Interviewer: What is the target, and where on it does the antibody sit?

Designer: It is a glycosyl transferase family 2 protein from Acetivibrio thermocellus, perhaps just one domain of it. Enzymes of this family transfer sugars from activated donors onto acceptors. The site combines the chain's first few residues, one face of a helix, and a strand with the loop leading into it. It offers greasy patches, an aromatic ring and some positive charge.

Interviewer: Here are the sequences we start from, numbered sequentially along each chain.
Target: MYDKPLVSVIIPTFNREKLLPKTIDSVINQTYENWELLIVDDKSTDDTKKVVMDYAKKDNRIKYLLNNGNKGPGAARNFGINNCNGKYIAFLDSDDQWLKNH
Starting antibody, heavy chain (HC) and light chain (LC): VH: QVQLLESGGKLVKPGGSLRLSCAASGFTFSNHFMIWIRQAPGKGLEWISYITSKGGRIIYADSLMGRFTISRDNAKNSLYLQMNSLRTEDTAVYYCARQEFVDIGAGELYLVISHWGQGTLVTVSS VL: DIVMTQSPLSLPVTPGEPASISCRSSQSLLHEDIGNLLEWYLQKPGQSPQLLIYLVSNRFSGVPDRFSGSGSGTDFTLKISRVEAEDAGVYYCMQSLEYPETFGGGTKVEIK

Designer: One caution first: a computational model scores predicted interfaces, so every structure and every binding change here is computed, not measured. In the starting model, CDR-H3 lies along target residues Tyr88 to Phe91, CDR-H1 and CDR-H2 cover Asn82 and Asn85, and the light chain reaches Pro5, Lys87 and His102.

Interviewer: Begin with CDR-H3. What does HC Leu111 to Arg do?

Designer: It is predicted to destabilize the complex by a large margin, so the baseline stays as it is. Leu111 packs on target Lys87 and pairs with it backbone to backbone. With Arg, the model finds no placement it trusts, so there are no new contacts to read. One possible liability is bringing a positive charge close to Lys87.

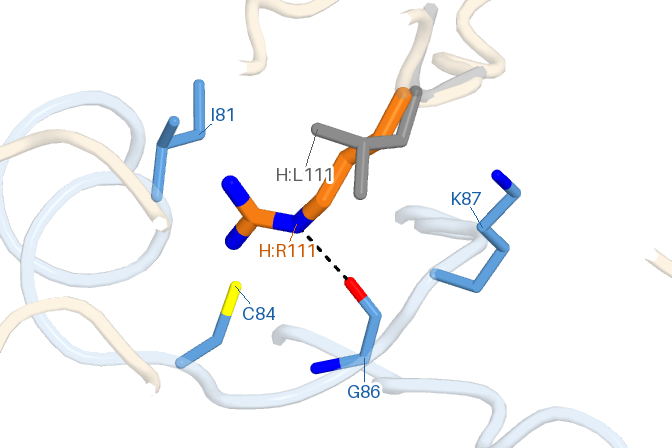
HC Leu111 to Arg near target Ile81, Cys84, Gly86 and Lys87, with the old side chain gray, the new one orange and the target blue. The close-ups each come from a single predicted structure, whose polar contacts are dashed; some don't hold up in repeat predictions, and the text doesn't count them.

Interviewer: The next variant joins HC Lys54 to Asn, in CDR-H2, with LC Ile34 to Leu, in CDR-L1.

Designer: The pair is predicted to bind far more weakly, and the baseline is kept. Lys54 hydrogen-bonds to the backbone of target Asn82, while LC Ile34 packs on Tyr88. Neither replacement gets a reliable placement. Asn is shorter than Lys and may not reach as far, but the two edits can't be separated.

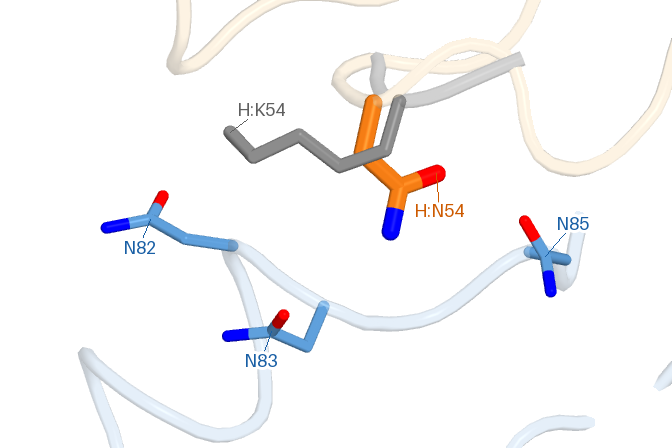
HC Lys54 to Asn beside target Asn82, Asn83 and Asn85.

Interviewer: What about HC Phe33 to Leu in CDR-H1 together with HC Tyr110 to Ser in CDR-H3?

Designer: Again a large predicted loss of stability, and the baseline doesn't change. Phe33 packs on target Asn85 and Gly86; Tyr110 only grazes Lys87. The variant's pose is too uncertain to interpret. Leu is still hydrophobic, and the old contacts alone don't explain so steep a fall.

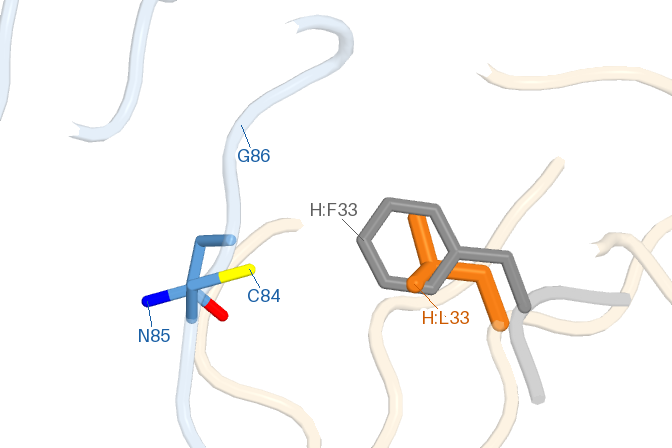
HC Phe33 to Leu at target Cys84, Asn85 and Gly86.

Interviewer: Now a single light-chain edit, LC Glu98 to Gln in CDR-L3.

Designer: Predicted binding is essentially unchanged, so this edit isn't carried forward. Glu98 makes only marginal contact with target Asp3, whereas Gln98 packs against it. Removing a negative charge beside an acidic residue sounds helpful, yet the predicted effect is negligible, perhaps because the contact is so small.

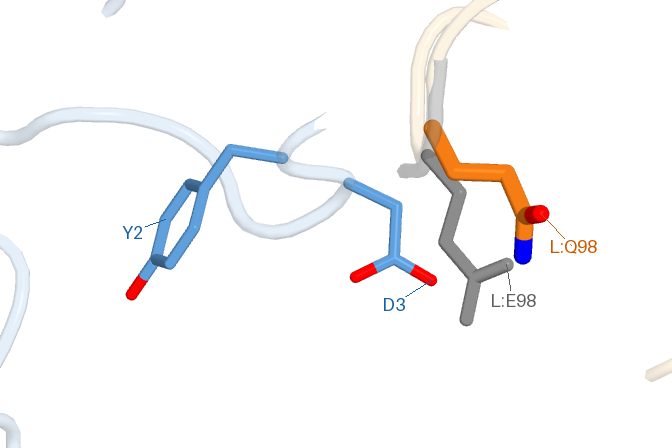
LC Glu98 to Gln next to target Tyr2 and Asp3.

Interviewer: Then HC Thr52 to Arg in CDR-H2, paired with HC Asp103 to Gly in CDR-H3.

Designer: This variant is predicted to destabilize the complex severely, and the baseline stands. Thr52 hydrogen-bonds to target Asn85 and packs on it; Asp103 has no lasting contact with the target. No dependable pose emerges for the pair. Arg is much bulkier than Thr and may not fit where Thr did, though the Gly edit could also contribute.

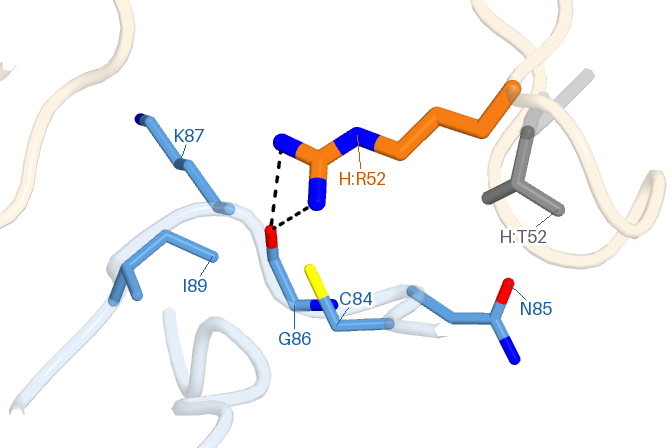
HC Thr52 to Arg around target Cys84, Asn85, Gly86, Lys87 and Ile89.

Interviewer: Two more in CDR-H3: HC Gly107 to Asp and HC Tyr110 to Phe.

Designer: Together they are predicted to bind more tightly, and both are carried into the new baseline. Gly107 offers only a backbone pairing with target Phe91. Asp107 keeps that, packs on Phe91 and adds a salt bridge with Arg77, while Phe110 now packs on Lys87. LC Asp33 loses its packing on His102. The opposite charges of Asp107 and Arg77 are a plausible source of the gain, but the credit is shared.

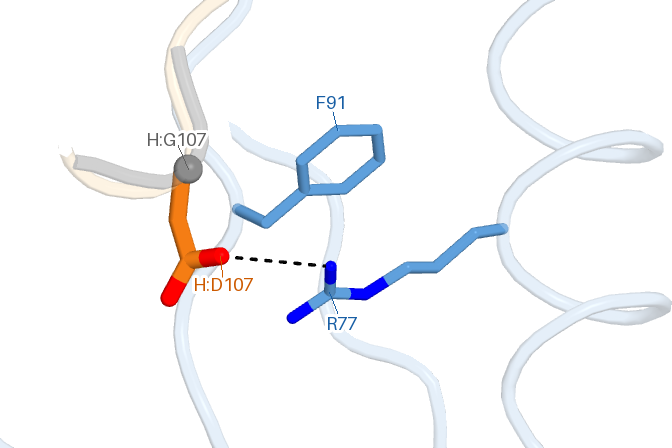
HC Gly107 to Asp facing target Arg77 and Phe91.

Interviewer: A larger set follows: HC Phe101 to Val, HC Ala106 to Tyr and HC Leu111 to Pro, all in CDR-H3, plus LC Leu37 to Ile in CDR-L1.

Designer: The set is predicted to bind far more weakly than the baseline, which is retained. Phe101 packs on target Ile81, Cys84 and Ile89, and Leu111 holds Lys87 through backbone hydrogen bonds and packing. Ala106 and LC Leu37 sit at the margins, near Lys100 and Pro5. The model can't place the variant with confidence. Proline lacks a backbone N–H, so it may upset the pairing at Lys87, but four edits at once hide the cause.

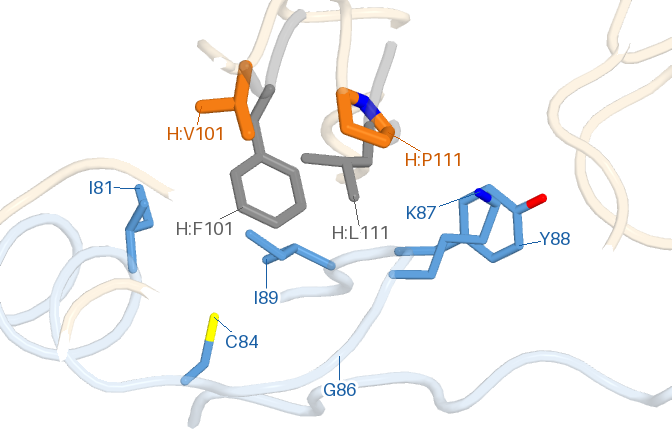
HC Phe101 to Val and HC Leu111 to Pro among target Ile81, Cys84, Gly86, Lys87, Tyr88 and Ile89.

Interviewer: How does HC Leu109 to Asp in CDR-H3 fare alongside LC Glu98 to Tyr in CDR-L3?

Designer: It is predicted to bind more weakly, so neither edit is kept. Leu109 packs on target Ile81, Ile89 and Phe91; Asp109 keeps its backbone pairing with Ile89 but packs on that residue alone. The light chain gains contacts: Tyr98 packs on Tyr2 and Lys4, and LC Leu97 on Pro5. A likely reason for the net loss is a charged side chain in a greasy pocket.

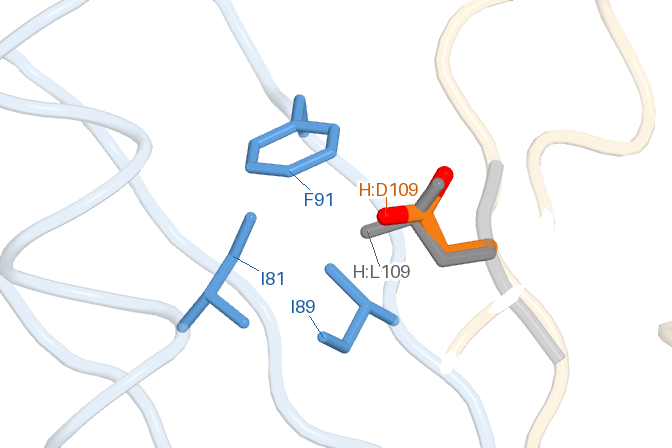
HC Leu109 to Asp against target Ile81, Ile89 and Phe91.

Interviewer: HC Phe33 comes up again, this time to Met, with LC Glu98 to Arg.

Designer: The model sees no real difference in binding, and the baseline remains. Phe33 packs on target Cys84, Asn85 and Gly86; Met33 keeps the first two. LC Arg98 forms a salt bridge with Asp3, and HC Ser53 gains a hydrogen bond to the backbone of Asn82. The new polar contacts may offset the lost packing, but the pair doesn't show what either edit does alone.

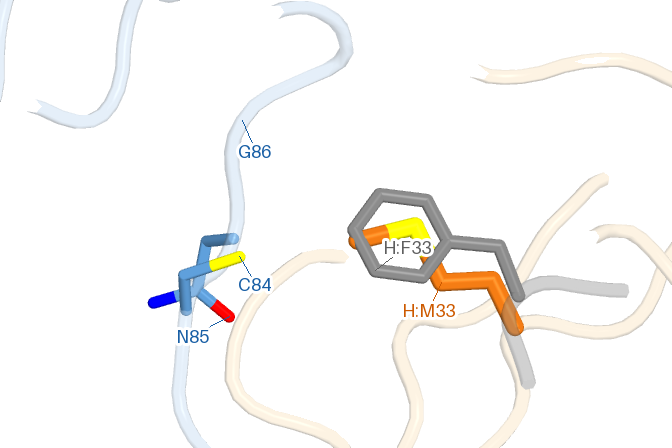
HC Phe33 to Met over target Cys84, Asn85 and Gly86.

Interviewer: Another four-part variant: HC Tyr50 to Phe and HC Arg57 to Thr in CDR-H2, HC Leu111 to Tyr in CDR-H3, and LC Glu101 to Thr in CDR-L3.

Designer: A large predicted destabilization, so nothing carries over. Arg57 packs on target Leu6 and Asn85, Leu111 holds Lys87, and LC Glu101 forms a salt bridge with Lys87; Tyr50 hardly meets Asn85. The model offers no trustworthy pose. Thr has no charge to replace that salt bridge, which may be part of the loss, but the edits aren't separated.

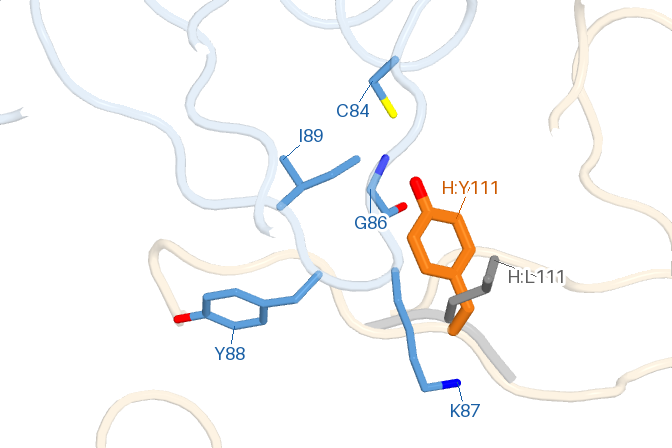
HC Leu111 to Tyr, laid onto the earlier design's pose, by target Cys84, Gly86, Lys87, Tyr88 and Ile89.

Interviewer: HC Leu111 to Arg returns alone, now on the baseline with Asp107 and Phe110. Does the new setting change things?

Designer: No; it is still predicted to bind far more weakly, and Leu111 stays. Leu111 again packs on target Lys87 and hydrogen-bonds to it through the backbone, and Arg111 again has no confident placement. The contacts don't reveal why; charge repulsion with Lys87 remains only a possibility.

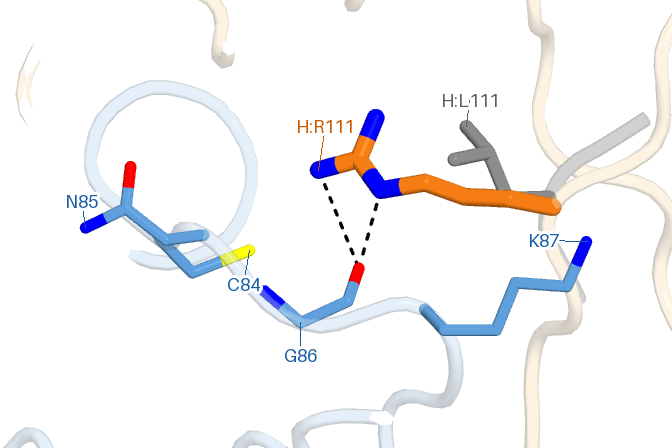
HC Leu111 to Arg, on the updated baseline, near target Cys84, Asn85, Gly86 and Lys87.

Interviewer: Next a lone edit in CDR-L1, LC Asp33 to Leu.

Designer: This one is predicted to stabilize the complex, and Leu33 joins the baseline. Asp33 has only slight contact with target Tyr88, Lys100 and Asn101. Leu33 packs on Tyr32 and Trp98, and neighboring LC Glu32 now packs on Tyr32 too. A greasy side chain probably suits these aromatic rings better than a charged one, and with a single edit the predicted gain belongs to it.

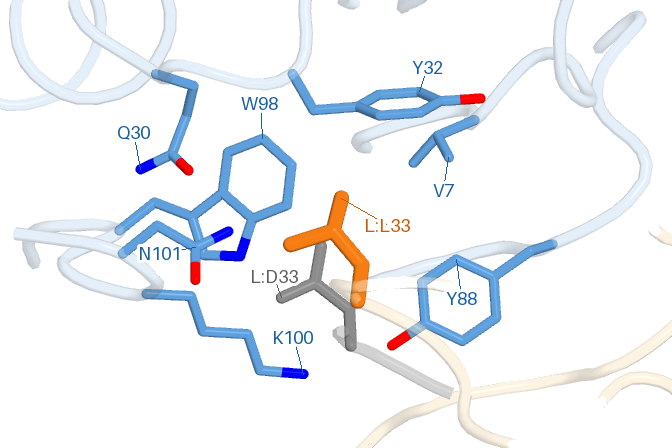
LC Asp33 to Leu amid target Val7, Gln30, Tyr32, Tyr88, Trp98, Lys100 and Asn101.

Interviewer: And HC Ile58 to Lys in CDR-H2 with LC His31 to Asp in CDR-L1?

Designer: Predicted binding holds level, so the baseline is unchanged. HC residue 58 has no steady contact with the target before or after. LC His31 packs on target Pro5 and Tyr32 and hydrogen-bonds to Tyr32; Asp31 only packs on Tyr32. LC Leu33 and Ile34 pick up packing on Val7, Tyr88 and Pro5, while HC Lys54 and Leu111 each lose a hydrogen bond. Gains and losses seem to cancel.

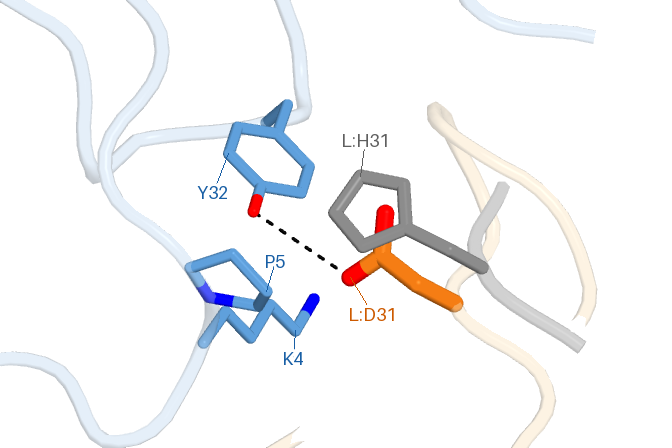
LC His31 to Asp by target Lys4, Pro5 and Tyr32.

Interviewer: Four heavy-chain edits now: Asn31 to Gln in CDR-H1, Arg57 to Asn in CDR-H2, and Leu109 to Val and Leu111 to Tyr in CDR-H3.

Designer: The combination is predicted to destabilize the complex heavily, leaving the baseline in place. Asn31 packs on target Asn82, Arg57 on Leu6 and Asn85, and Leu109 on Ile81, Ile89 and Phe91, while Leu111 holds Lys87. The replacements have no reliable pose. Val is smaller than Leu and may fill the greasy pocket less well, but no single edit can be blamed.

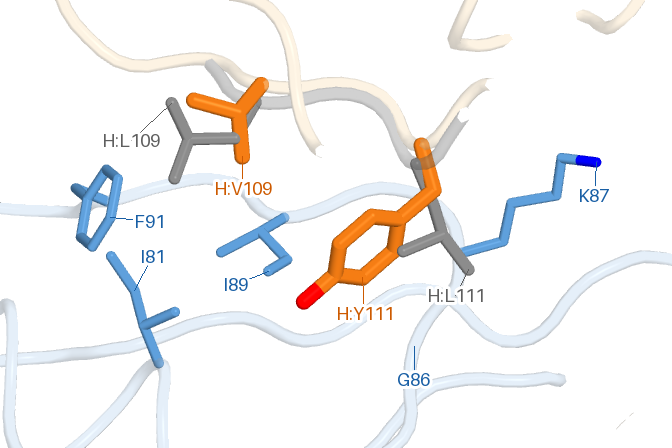
HC Leu109 to Val and HC Leu111 to Tyr at target Ile81, Gly86, Lys87, Ile89 and Phe91.

Interviewer: What happens with HC Glu108 to Leu in CDR-H3 plus LC His31 to Asp?

Designer: The variant is predicted to bind far more weakly, so both edits are dropped. Glu108 hydrogen-bonds to target Tyr88 and packs on it; Leu108 packs on Ala90 instead. HC Ile104 also loses Tyr88, though HC Phe101 gains it. Leu can't replace the side-chain hydrogen bond, a likely contributor. LC His31 to Asp was near neutral in its other pairing, which points toward residue 108 without proving it.

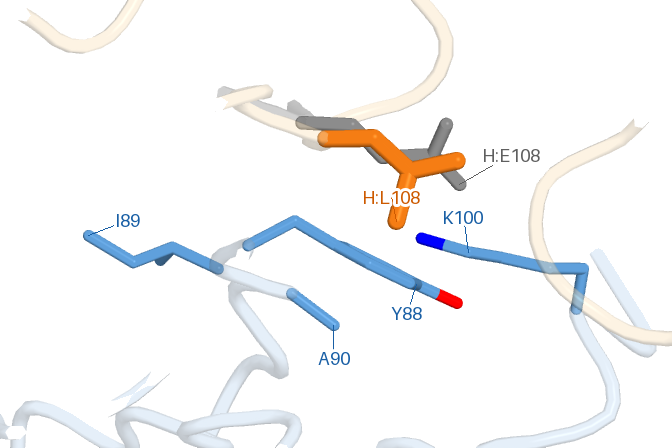
HC Glu108 to Leu alongside target Tyr88, Ile89, Ala90 and Lys100.

Interviewer: Now HC Phe101 to Met and HC Leu111 to Arg in CDR-H3, with LC Leu97 to Tyr and LC Glu98 to Gln in CDR-L3.

Designer: The four together are predicted to bind more tightly, and all become part of the baseline. Met101 keeps packing on target Ile81 and Ile89 but leaves Cys84. Arg111 retains the backbone bonds and packing at Lys87, and its side chain hydrogen-bonds to the backbone of Gly86. LC Tyr97 hydrogen-bonds to Lys4 and packs on it, and Gln98 packs on Tyr2. Some CDR-H1 and CDR-H2 packing disappears. Arg111 failed alone, so its neighbors may matter, but the contacts don't show which.

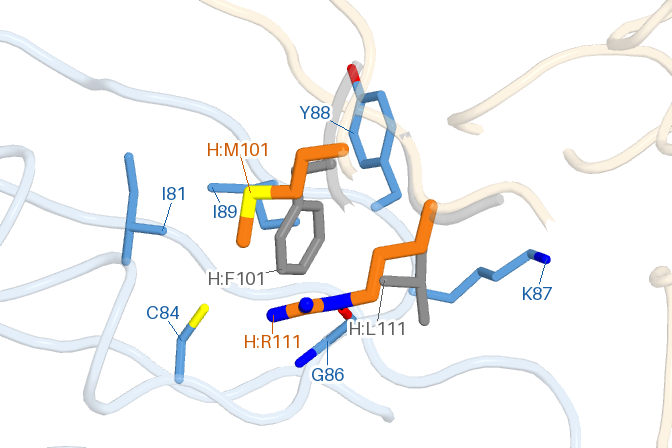
HC Phe101 to Met and HC Leu111 to Arg among target Ile81, Cys84, Gly86, Lys87, Tyr88 and Ile89.

Interviewer: On that baseline, HC Ser30 to Gly in CDR-H1 and HC Glu108 to Gly in CDR-H3.

Designer: They are predicted to destabilize the complex, and the baseline is kept. Residue 30 has no steady target contact in either version. Glu108 hydrogen-bonds to target Tyr88 and His102 and packs on Tyr88; Gly108 merely brushes Tyr88 and Ile89. Losing the polar side chain is the likelier cause, though the pair wasn't split.

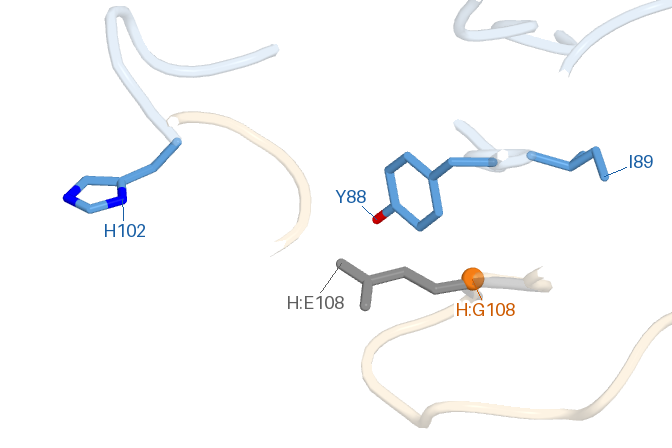
HC Glu108 to Gly near target Tyr88, Ile89 and His102.

Interviewer: Then HC Asn31 to Arg and HC Phe33 to Leu in CDR-H1, HC Ile104 to Thr in CDR-H3, and LC Ser96 to Trp in CDR-L3.

Designer: Predicted binding is far weaker, so the baseline survives intact. Arg31 gains packing on target Asn82, and LC Trp96 packs on Lys87. Against that, Leu33 barely meets Asn85, Thr104 loses Tyr88, and LC Leu33 leaves Val7. Thr is smaller and more polar than Ile, which may cost packing, but the share of each edit is unknown.

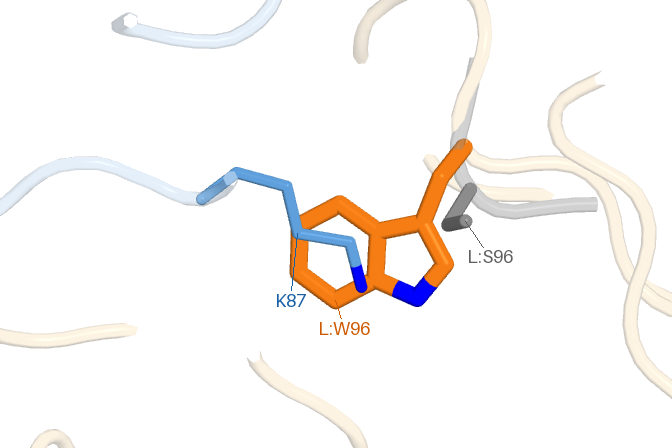
LC Ser96 to Trp beside target Lys87.

Interviewer: So which design finishes on top?

Designer: The baseline that came out of the Met101 and Arg111 variant. It is predicted to bind far more tightly than the start, and carries HC Met101, Asp107, Phe110 and Arg111 with LC Leu33, Tyr97 and Gln98.
Final antibody: VH: QVQLLESGGKLVKPGGSLRLSCAASGFTFSNHFMIWIRQAPGKGLEWISYITSKGGRIIYADSLMGRFTISRDNAKNSLYLQMNSLRTEDTAVYYCARQEMVDIGADELFRVISHWGQGTLVTVSS VL: DIVMTQSPLSLPVTPGEPASISCRSSQSLLHELIGNLLEWYLQKPGQSPQLLIYLVSNRFSGVPDRFSGSGSGTDFTLKISRVEAEDAGVYYCMQSYQYPETFGGGTKVEIK

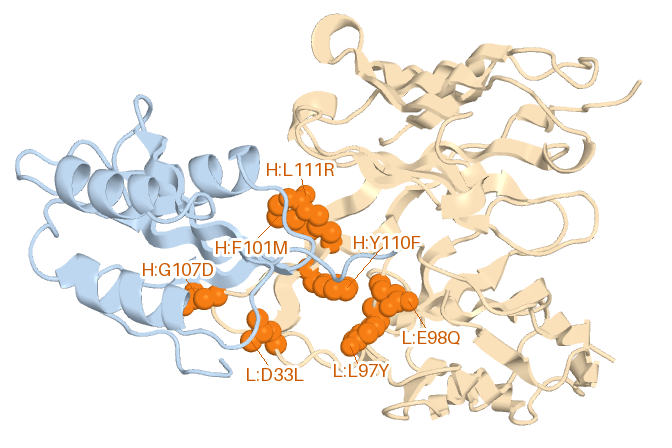
The whole final complex, target pale blue and antibody pale orange, with side chains that differ from the start as orange spheres.

Interviewer: What does this target want from a binder?

Designer: The predictions favor a CDR-H3 that matches the strand residue by residue. HC 109 should be greasy and Leu-sized for target Ile81, Ile89 and Phe91; variants with Asp or Val there lose, though always with other edits. HC 101 also faces Ile81 and Ile89, where Met works in the final set. HC 104 does best as Ile, against Tyr88.

Polar groups belong at the edges. HC Glu108 serves Tyr88 and His102, and both variants that remove it are predicted to be weaker. HC Asp107 suits Arg77, and LC Glu101 and Glu39 suit Lys87. HC 111 depends on context: Arg fails alone twice yet belongs to the best set, while Tyr and Pro appear only in losing groups.

On the light chain, a greasy residue at 33 is the clearest lesson, because that edit was tested alone. Tyr97 reaches Lys4 in the winning set, and position 98 tolerates change. In CDR-H1 and CDR-H2, keeping Phe33, Thr52 and Lys54 is the cautious choice, though Met33 holds level in one pairing. Above all, avoid putting charge into the greasy pocket or stripping the side chain that meets Tyr88.